The target was a type II toxin-antitoxin system VapC family toxin.

Target sequence: MKKLYVDTNVFLRFLLQDNIKQAKVAEKNFILAKDEKVKIVIVSEVIPELVYVLSGVYKLSRVNIAKYIENIVKTIYLNVEQRDVWIKVMSIYPQVNFDVVDIFLAVKAKEENGEVLSFDKDFEKLEKHLSI

Starting nanobody, numbered sequentially along the chain: QVQLVESGGGLVQAGGSLRLSCAASGYTDNIRFMGWYRQAPGKERELVAGINLLVGKTYYADSVKGRFTISRDNAKNTVYLQMNSLKPEDTAVYYCAALPFSDLLLRYWGQGTQVTVSS

Co-folded model of the target and the binder:
């Protein structure tokens, strides 16, 4: 089965429908993945890049960003690296005002019974939110 | 669970105008894109105009650019298609569609409205 490693732009075109030809190509490949004709892989680094573009370029709210990315990472026919971590990150992202990578670091460390080394005094506030 | 209701189709002579409406109801906060598709007899359904509800960006097929205008009324969850300078080739059933956040491949469809352009 053919493997496709998809980049951030694929999800942008599909979400926004701002280039219909490219959005159709994305859709075709998502259909092929759902039908088990290709294997789509989303490397972990694509997720924060998508967050930054949606927030910085398209000015989407944290709530709408989390909605869309949660939908991507919950889609079972997409092979998302660290899926369960990203699902948890997106449940937290709209509730706090921390960078997505900081939230990922805190979630990852907690799930692996590790500790975060950080020079950011506000990081303790994030860790307190996770213990709820 | 979004319901789409189209209206405004009919018979018009070439060069005329029609305005289609598509009212969305139900779980409308989940919609990221709305568009108008058309299907002529024996042909596949094609997207003719669309609007991204997150950023307001619009799309038009080349065959309708300059003649059709898509717009929205945020207060009414309604999308309009103003069709000017109509041609017999525009004759089709026009369907409203909505793309939700919740499923990458799911589309909601209206029942369609007939547009007939006589020469």
């Amino acid at each position: 089965m053919k493997k496709l490693y998809v980049d951030t732009n694929v999800f942008l075109r599909f979400l926004l429908q701002d280039n219909i030809k490219q959005a159709k190509v994305a859709e075709k490949n998502f259909i092929l993945a759902k039908d088990e004709k290709v294997k789509i892989v989303i490397v972990s680094e694509v997720i924060p890049e998508l967050v930054y573009v949606l927030s910085g370029v398209y000015k989407l709210s944290r709530v709408n960003i989390a909605k869309y990315i949660e939908n991507i990472v919950k889609t079972i026919y997409l092979n998302v690296e660290q899926r369960d971590v990203w699902i948890k990150v997106m449940s937290i992202y709209p509730q706090v005002n921390f960078d997505v990578v900081d939230i990922f670091l805190a979630v990852k460390a907690k799930e692996e019974n590790g500790e975060v080394l950080s020079f950011d005094k506000d990081f303790e506030k994030l860790e307190k939110h996770l213990s709820i | 669970q979004v319901q789409l209701v189209e209206s405004g189709g009919g018979l018009v002579q070439a060069g005329g105008s029609l305005r289609l409406s598509c009212a969305a109801s139900g779980y409308t906060d989940n919609i990221r894109f709305m568009g108008w598709y058309r299907q002529a007899p024996g042909k596949e359904r094609e997207l003719v105009a669309g609007i991204n509800l997150l950023v307001g960006k619009t799309y038009y097929a080349d065959s309708v650019k300059g003649r059709f205008t898509i717009s929205r009324d945020n207060a009414k969850n309604t999308v309009y298609l103003q069709m000017n300078s109509l041609k017999p080739e525009d004759t089709a059933v026009y369907y409203c569609a909505a793309l939700p956040f919740s499923d990458l491949l799911l589309r909601y469809w209206g029942q369609g409205t007939q547009v007939t352009v006589s020469s």

Every structure and effect described here was predicted, and none rests on a binding measurement.

## Variant 1: F101->S

Binder F101, in CDR3, packed against target L15, K67 and Y68, and its backbone hydrogen-bonded to target N71. Replacing it with serine was predicted to impair binding. The backbone bond survived, but the packing disappeared, as did a backbone hydrogen bond from binder D29 to target K67. Serine was probably too small to cover the nonpolar surface that the ring had buried.

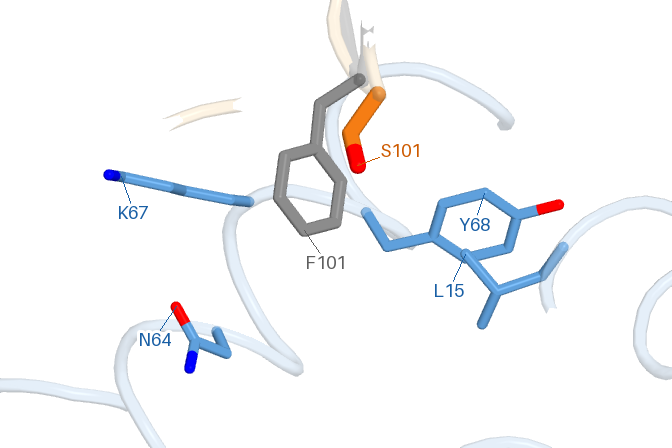
F101->S beside target L15, N64, K67 and Y68, with the old side chain gray, the new one orange and target residues blue. The close-ups each come from a single predicted structure, whose polar contacts are dashed; a bond that most other predictions lack is treated as absent in the text.

## Variant 2: R32->L and S102->L

In CDR1, R32 hydrogen-bonded to the backbone of target F14 and L15 and rested on L15, while S102 in CDR3 only grazed target N71. Predicted binding was sharply reduced. L32 packed against target L15 and Y68 but could not replace arginine's hydrogen bonds, and binder F101 lost its bond to target N71. Since L102 remained peripheral, position 32 was the likelier cause, though the pair was not separated.

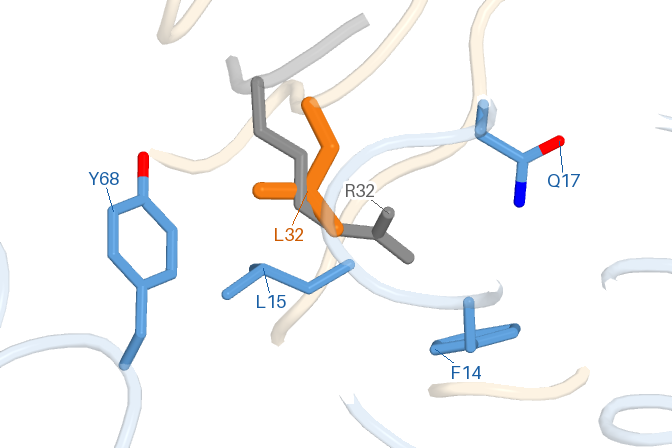
R32->L with target F14, L15, Q17 and Y68.

## Variant 3: D103->K and L105->I

Both positions lay in CDR3, where D103 scarcely reached target N71 and L105 lay against target F30, I31 and K34. Together the substitutions were predicted to impair binding. The new residues kept the same partners, although binder L104 lost contact with target T75. The charge reversal or isoleucine's branching close to the backbone may have disturbed the loop, but the contacts offered no clear explanation.

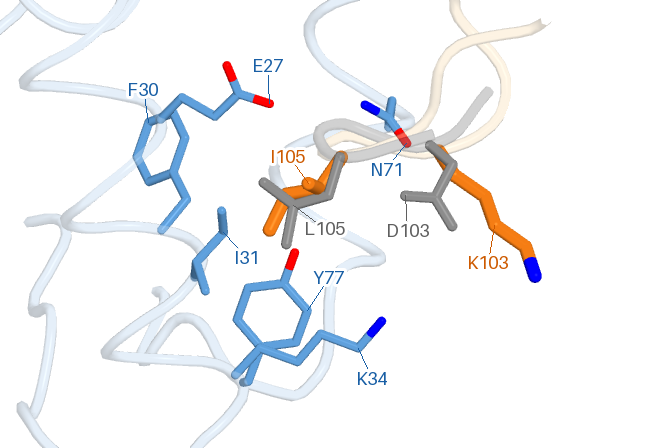
L105->I and D103->K with target E27, F30, I31, K34, N71 and Y77.

## Variant 4: Y59->L

Y59 in CDR2 packed against target I20. With leucine there, predicted binding was essentially unchanged, and the starting sequence remained the parent. L59 still met target I20 and also touched Q17, while contacts elsewhere shifted. Either side chain could apparently supply the nonpolar surface that target I20 needed.

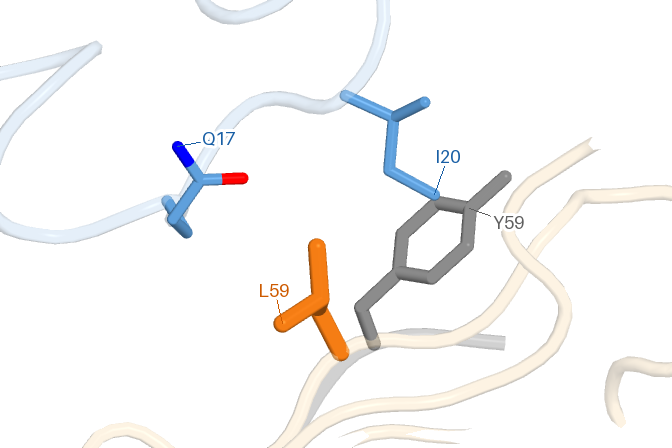
Y59->L with target Q17 and I20.

## Variant 5: S102->N

This substitution revisited S102 and its glancing contact with target N71. It made little difference to predicted binding and was not kept. Asparagine hardly touched the target either, suggesting that its amide had no useful partner at this edge of the interface.

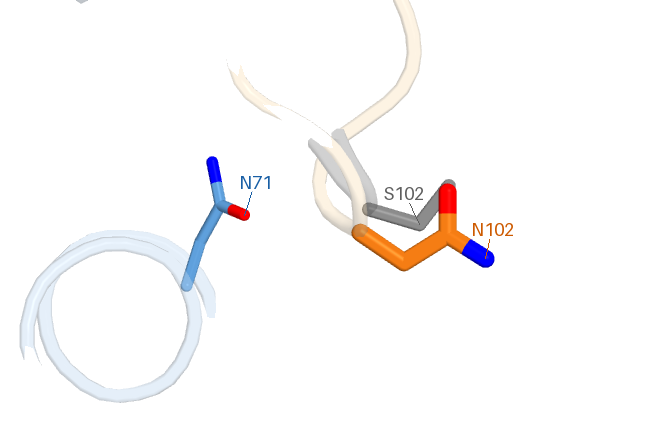
S102->N beside target N71.

## Variant 6: N52->M

N52 in CDR2 packed on target L16 and hydrogen-bonded to its backbone. Methionine was predicted to impair binding. It spread across target L16, Q17 and D18, but the hydrogen bond was gone. An exposed backbone group needs a polar partner when it is covered, and broader packing probably failed to compensate for losing one.

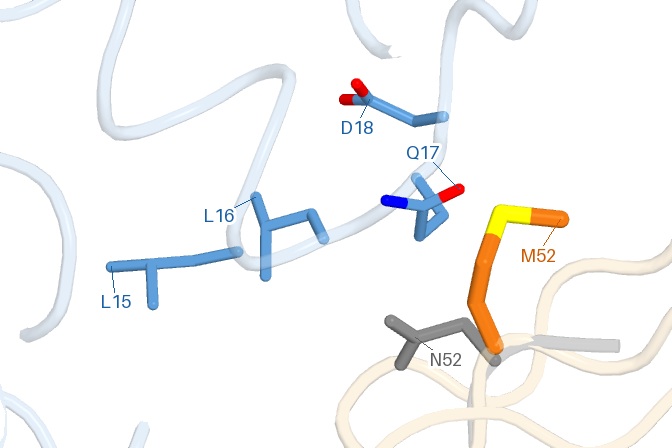
N52->M with target L15, L16, Q17 and D18.

## Variant 7: F33->V and L105->F

F33 in CDR1 rested on target Q17, and L105 on target F30, I31 and K34. Predicted binding was reduced for this pair. V33 still touched target Q17 and F105 additionally reached target Y77, but binder L104 lost its packing against target F30 and T75. The bulkier F105 may have displaced its neighbor, or valine may have covered Q17 less well.

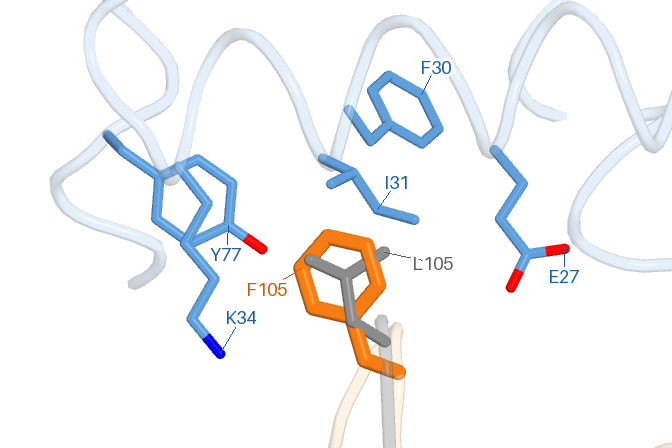
L105->F with target E27, F30, I31, K34 and Y77.

## Variant 8: R32->Y and L99->R

R32 packed on target L15 and hydrogen-bonded to the backbone of target F14 and L15, while L99 in CDR3 lay against target Q17. The combination was predicted to improve binding and became the parent sequence.

Y32 gave up the hydrogen bonds and packed against target Y68. R99 kept the contact with target Q17 and added a salt bridge to target E27. CDR2 also shifted, with N52 bonding to target Y68 and V55 meeting target L60. Arginine plausibly suited position 99 because its long stem could pack while its charged tip reached an acid, but neither substitution was tested alone.

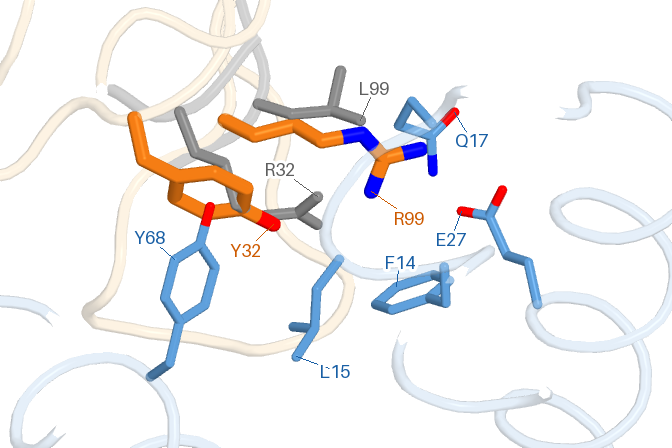
R32->Y and L99->R with target F14, L15, Q17, E27 and Y68.

## Variant 9: R107->Y

R107 in CDR3 also formed a salt bridge with target E27. Tyrosine left predicted binding about the same, so arginine was retained. Y107 packed against target E27 and hydrogen-bonded to it. With binder R99 available to pair with that charge, a neutral hydrogen-bond donor may have been enough.

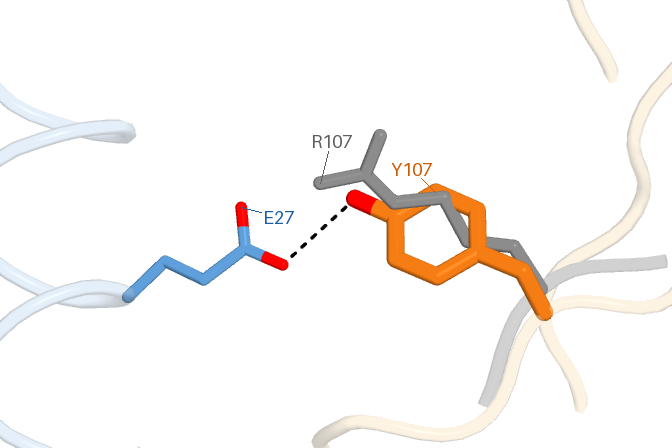
R107->Y beside target E27.

## Variant 10: F33->Y

This substitution added a hydroxyl to F33, the ring lying against target Q17. Predicted binding was improved, and Y33 was carried forward. It packed on the same glutamine without a new hydrogen bond of its own, while binder N52 gained one to the backbone of target L15. The benefit may have been indirect, through the positioning of CDR2.

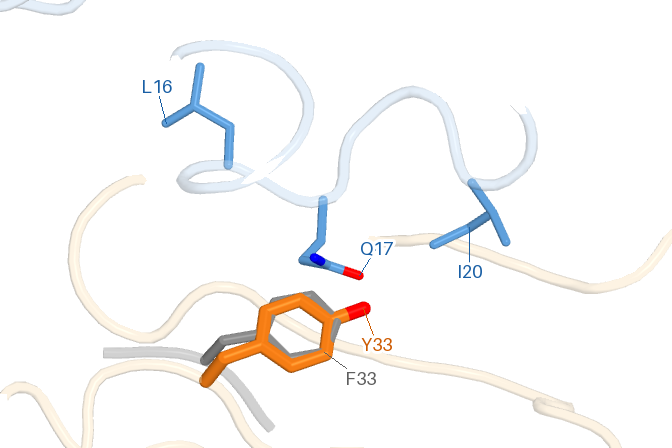
F33->Y with target L16, Q17 and I20.

## Variant 11: Y32->R and N52->Q

In the current parent, Y32 packed on target L15 and N52 hydrogen-bonded to that residue's backbone. The two substitutions were predicted to impair binding severely. R32 lay against target Y68 without recovering its original hydrogen bonds, and Q52 merely packed on target L16. Glutamine's extra carbon may have put its amide out of register with the backbone, although the loss of tyrosine could also have contributed.

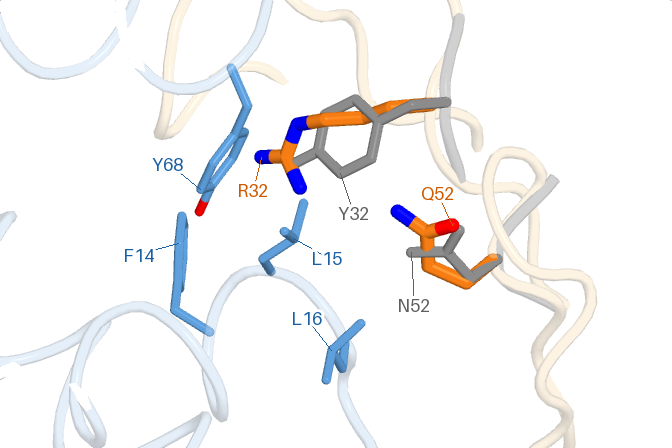
N52->Q and Y32->R with target F14, L15, L16 and Y68.

## Variant 12: L105->W

L105 sat against the helical target residues F30, I31 and K34. Predicted binding was greatly reduced by tryptophan. W105 reached target F14 and hydrogen-bonded to target Y77, but no longer touched I31. The large, rigid ring probably fitted this surface less well than leucine, so new contacts did not mean a better fit.

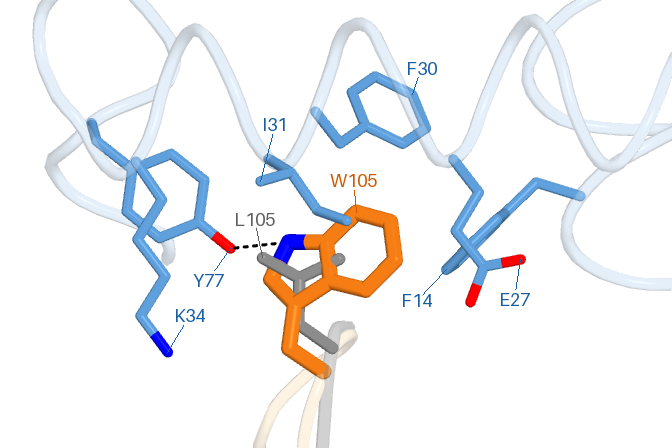
L105->W with target F14, E27, F30, I31, K34 and Y77.

## Variant 13: F101->L and L105->A

F101 packed against target K67 and Y68, with a backbone bond to N71, and L105 covered target F30, I31 and K34. Shrinking both was predicted to impair binding. L101 kept the packing but lost the hydrogen bond, A105 no longer reached target F30, and binder L104 came away from target N71 and T75. New polar contacts, from the A105 backbone to target Y77 and from binder D103 to target K34, apparently did not offset the looser packing.

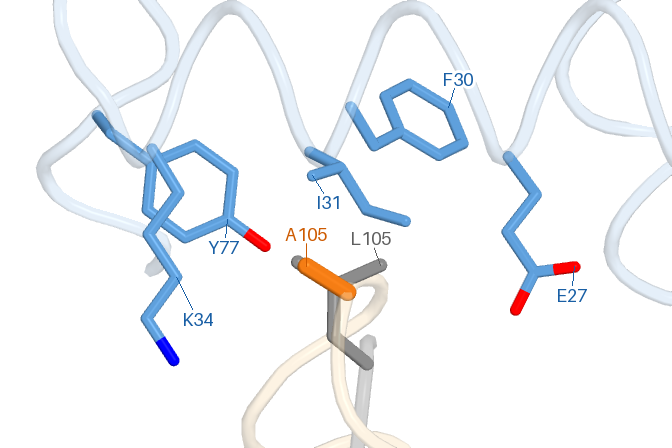
L105->A with target E27, F30, I31, K34 and Y77.

## Variant 14: S102->I

Here a branched, nonpolar residue replaced S102, which lay just within reach of target N71. No appreciable change in binding was predicted, and serine stayed. I102 made the same marginal contact. Together with the asparagine variant, this suggested a tolerant position with little to gain.

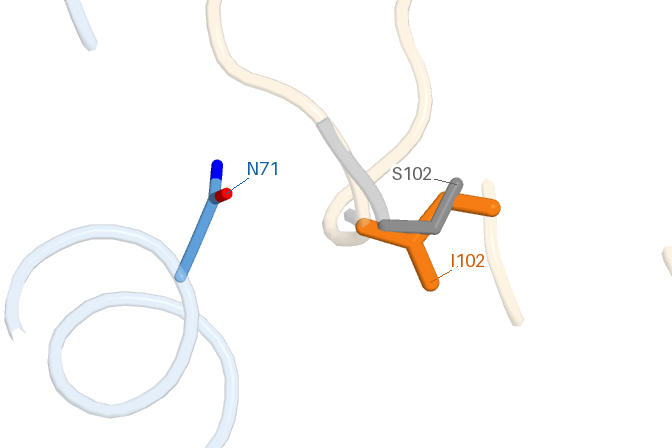
S102->I beside target N71.

## Variant 15: M34->V and K57->A

M34 in CDR1 had no persistent contact with the target, and K57 in CDR2 only brushed target D18 and Y58. Predicted binding was improved, and both substitutions entered the parent sequence. Neither new residue made a stable target contact, so the interface contacts did not explain the gain. Removing a flexible lysine or altering the packing beneath CDR1 might have helped.

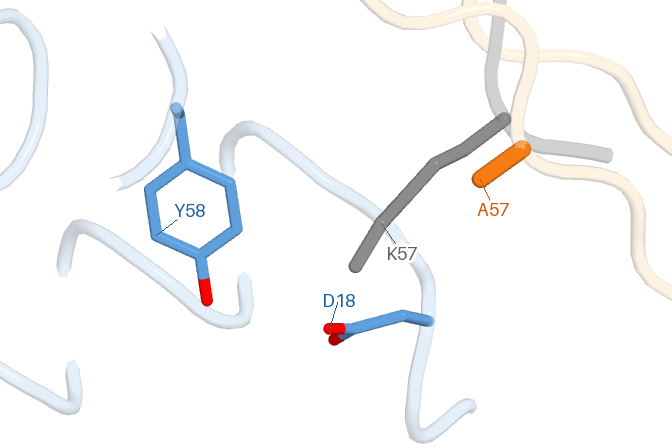
K57->A with target D18 and Y58.

## Variant 16: R99->K and F101->R

R99 packed on target Q17 and paired with target E27. F101 now lay against target N64, K67 and Y68, with its backbone bonded to N71. This variant was predicted to impair binding greatly. K99 lost the salt bridge and only skimmed target F14 and Q17. R101 kept the backbone bond but lost the packing on target N64 and Y68, and brought a positive charge close to target K67. Lost attraction and new repulsion probably both contributed.

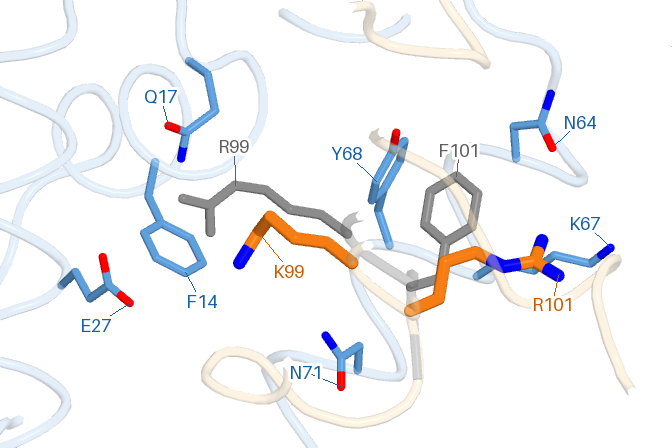
F101->R and R99->K with target F14, Q17, E27, N64, K67, Y68 and N71.

## Variant 17: L54->V and L104->S

L54 in CDR2 touched target L60, while L104 in CDR3 nestled against target F14, F30 and T75. Predicted binding was much reduced. V54 kept target L60 and added N64 and Y68. S104 retained target F14 and hydrogen-bonded to N71 but lost F30 and T75, and binder F101 lost its own bond to target N71. The reduced nonpolar contact at position 104 was the likelier cause.

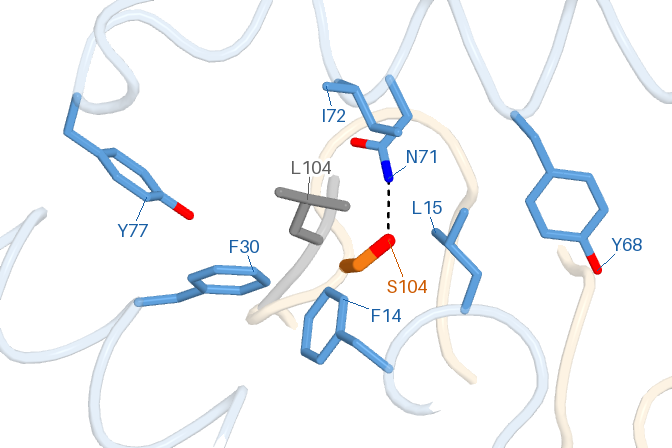
L104->S with target F14, L15, F30, Y68, N71, I72 and Y77.

## Variant 18: L104->S

This variant changed only L104, with its contacts to target F14, F30 and T75. Serine alone was predicted to impair binding severely. It touched only target F14, and a new salt bridge from binder D103 to target K34 did not compensate. L104->S was therefore sufficient for a large loss, probably because a small polar side chain left a hydrophobic hollow unfilled.

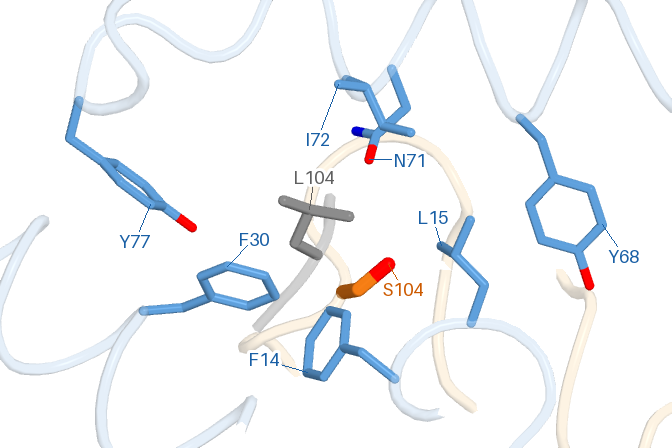
L104->S, made alone, with target F14, L15, F30, Y68, N71, I72 and Y77.

## The final design and the target's preferences

Variant 15 was the best overall, carrying R32->Y, F33->Y, M34->V, K57->A and L99->R. Its predicted binding was greatly improved over the start, and its interface was modelled with confidence.

Final sequence: QVQLVESGGGLVQAGGSLRLSCAASGYTDNIYYVGWYRQAPGKERELVAGINLLVGATYYADSVKGRFTISRDNAKNTVYLQMNSLKPEDTAVYYCAARPFSDLLLRYWGQGTQVTVSS

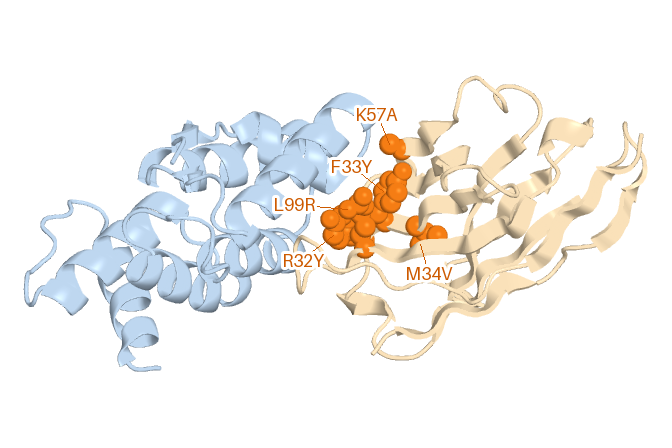
The whole final complex, with the target pale blue, the binder pale orange and side chains that differ from the start as orange spheres.

The predictions favored a nonpolar core in CDR3: leucine at 104 against target F14, F30 and T75, leucine at 105 against target F30, I31 and K34, and phenylalanine at 101 against target N64, K67 and Y68. Around that core, they favored N52 bonding to the backbone of target L15 and L16, and Y33 on target Q17. Y32 on target L15 and R99 paired with target E27 were favored in combination.

Other positions were more forgiving. Tyrosine or leucine at 59 served against target I20, arginine or tyrosine at 107 served beside target E27, and position 102 accepted polar and nonpolar residues.

The predictions argued against serine at 101 or 104, tryptophan at 105, and longer side chains at 52 that lost the backbone hydrogen bond. Less directly, since these came only in pairs, they disfavored other replacements for L105, lysine at 99, and a positive charge at 101 next to target K67.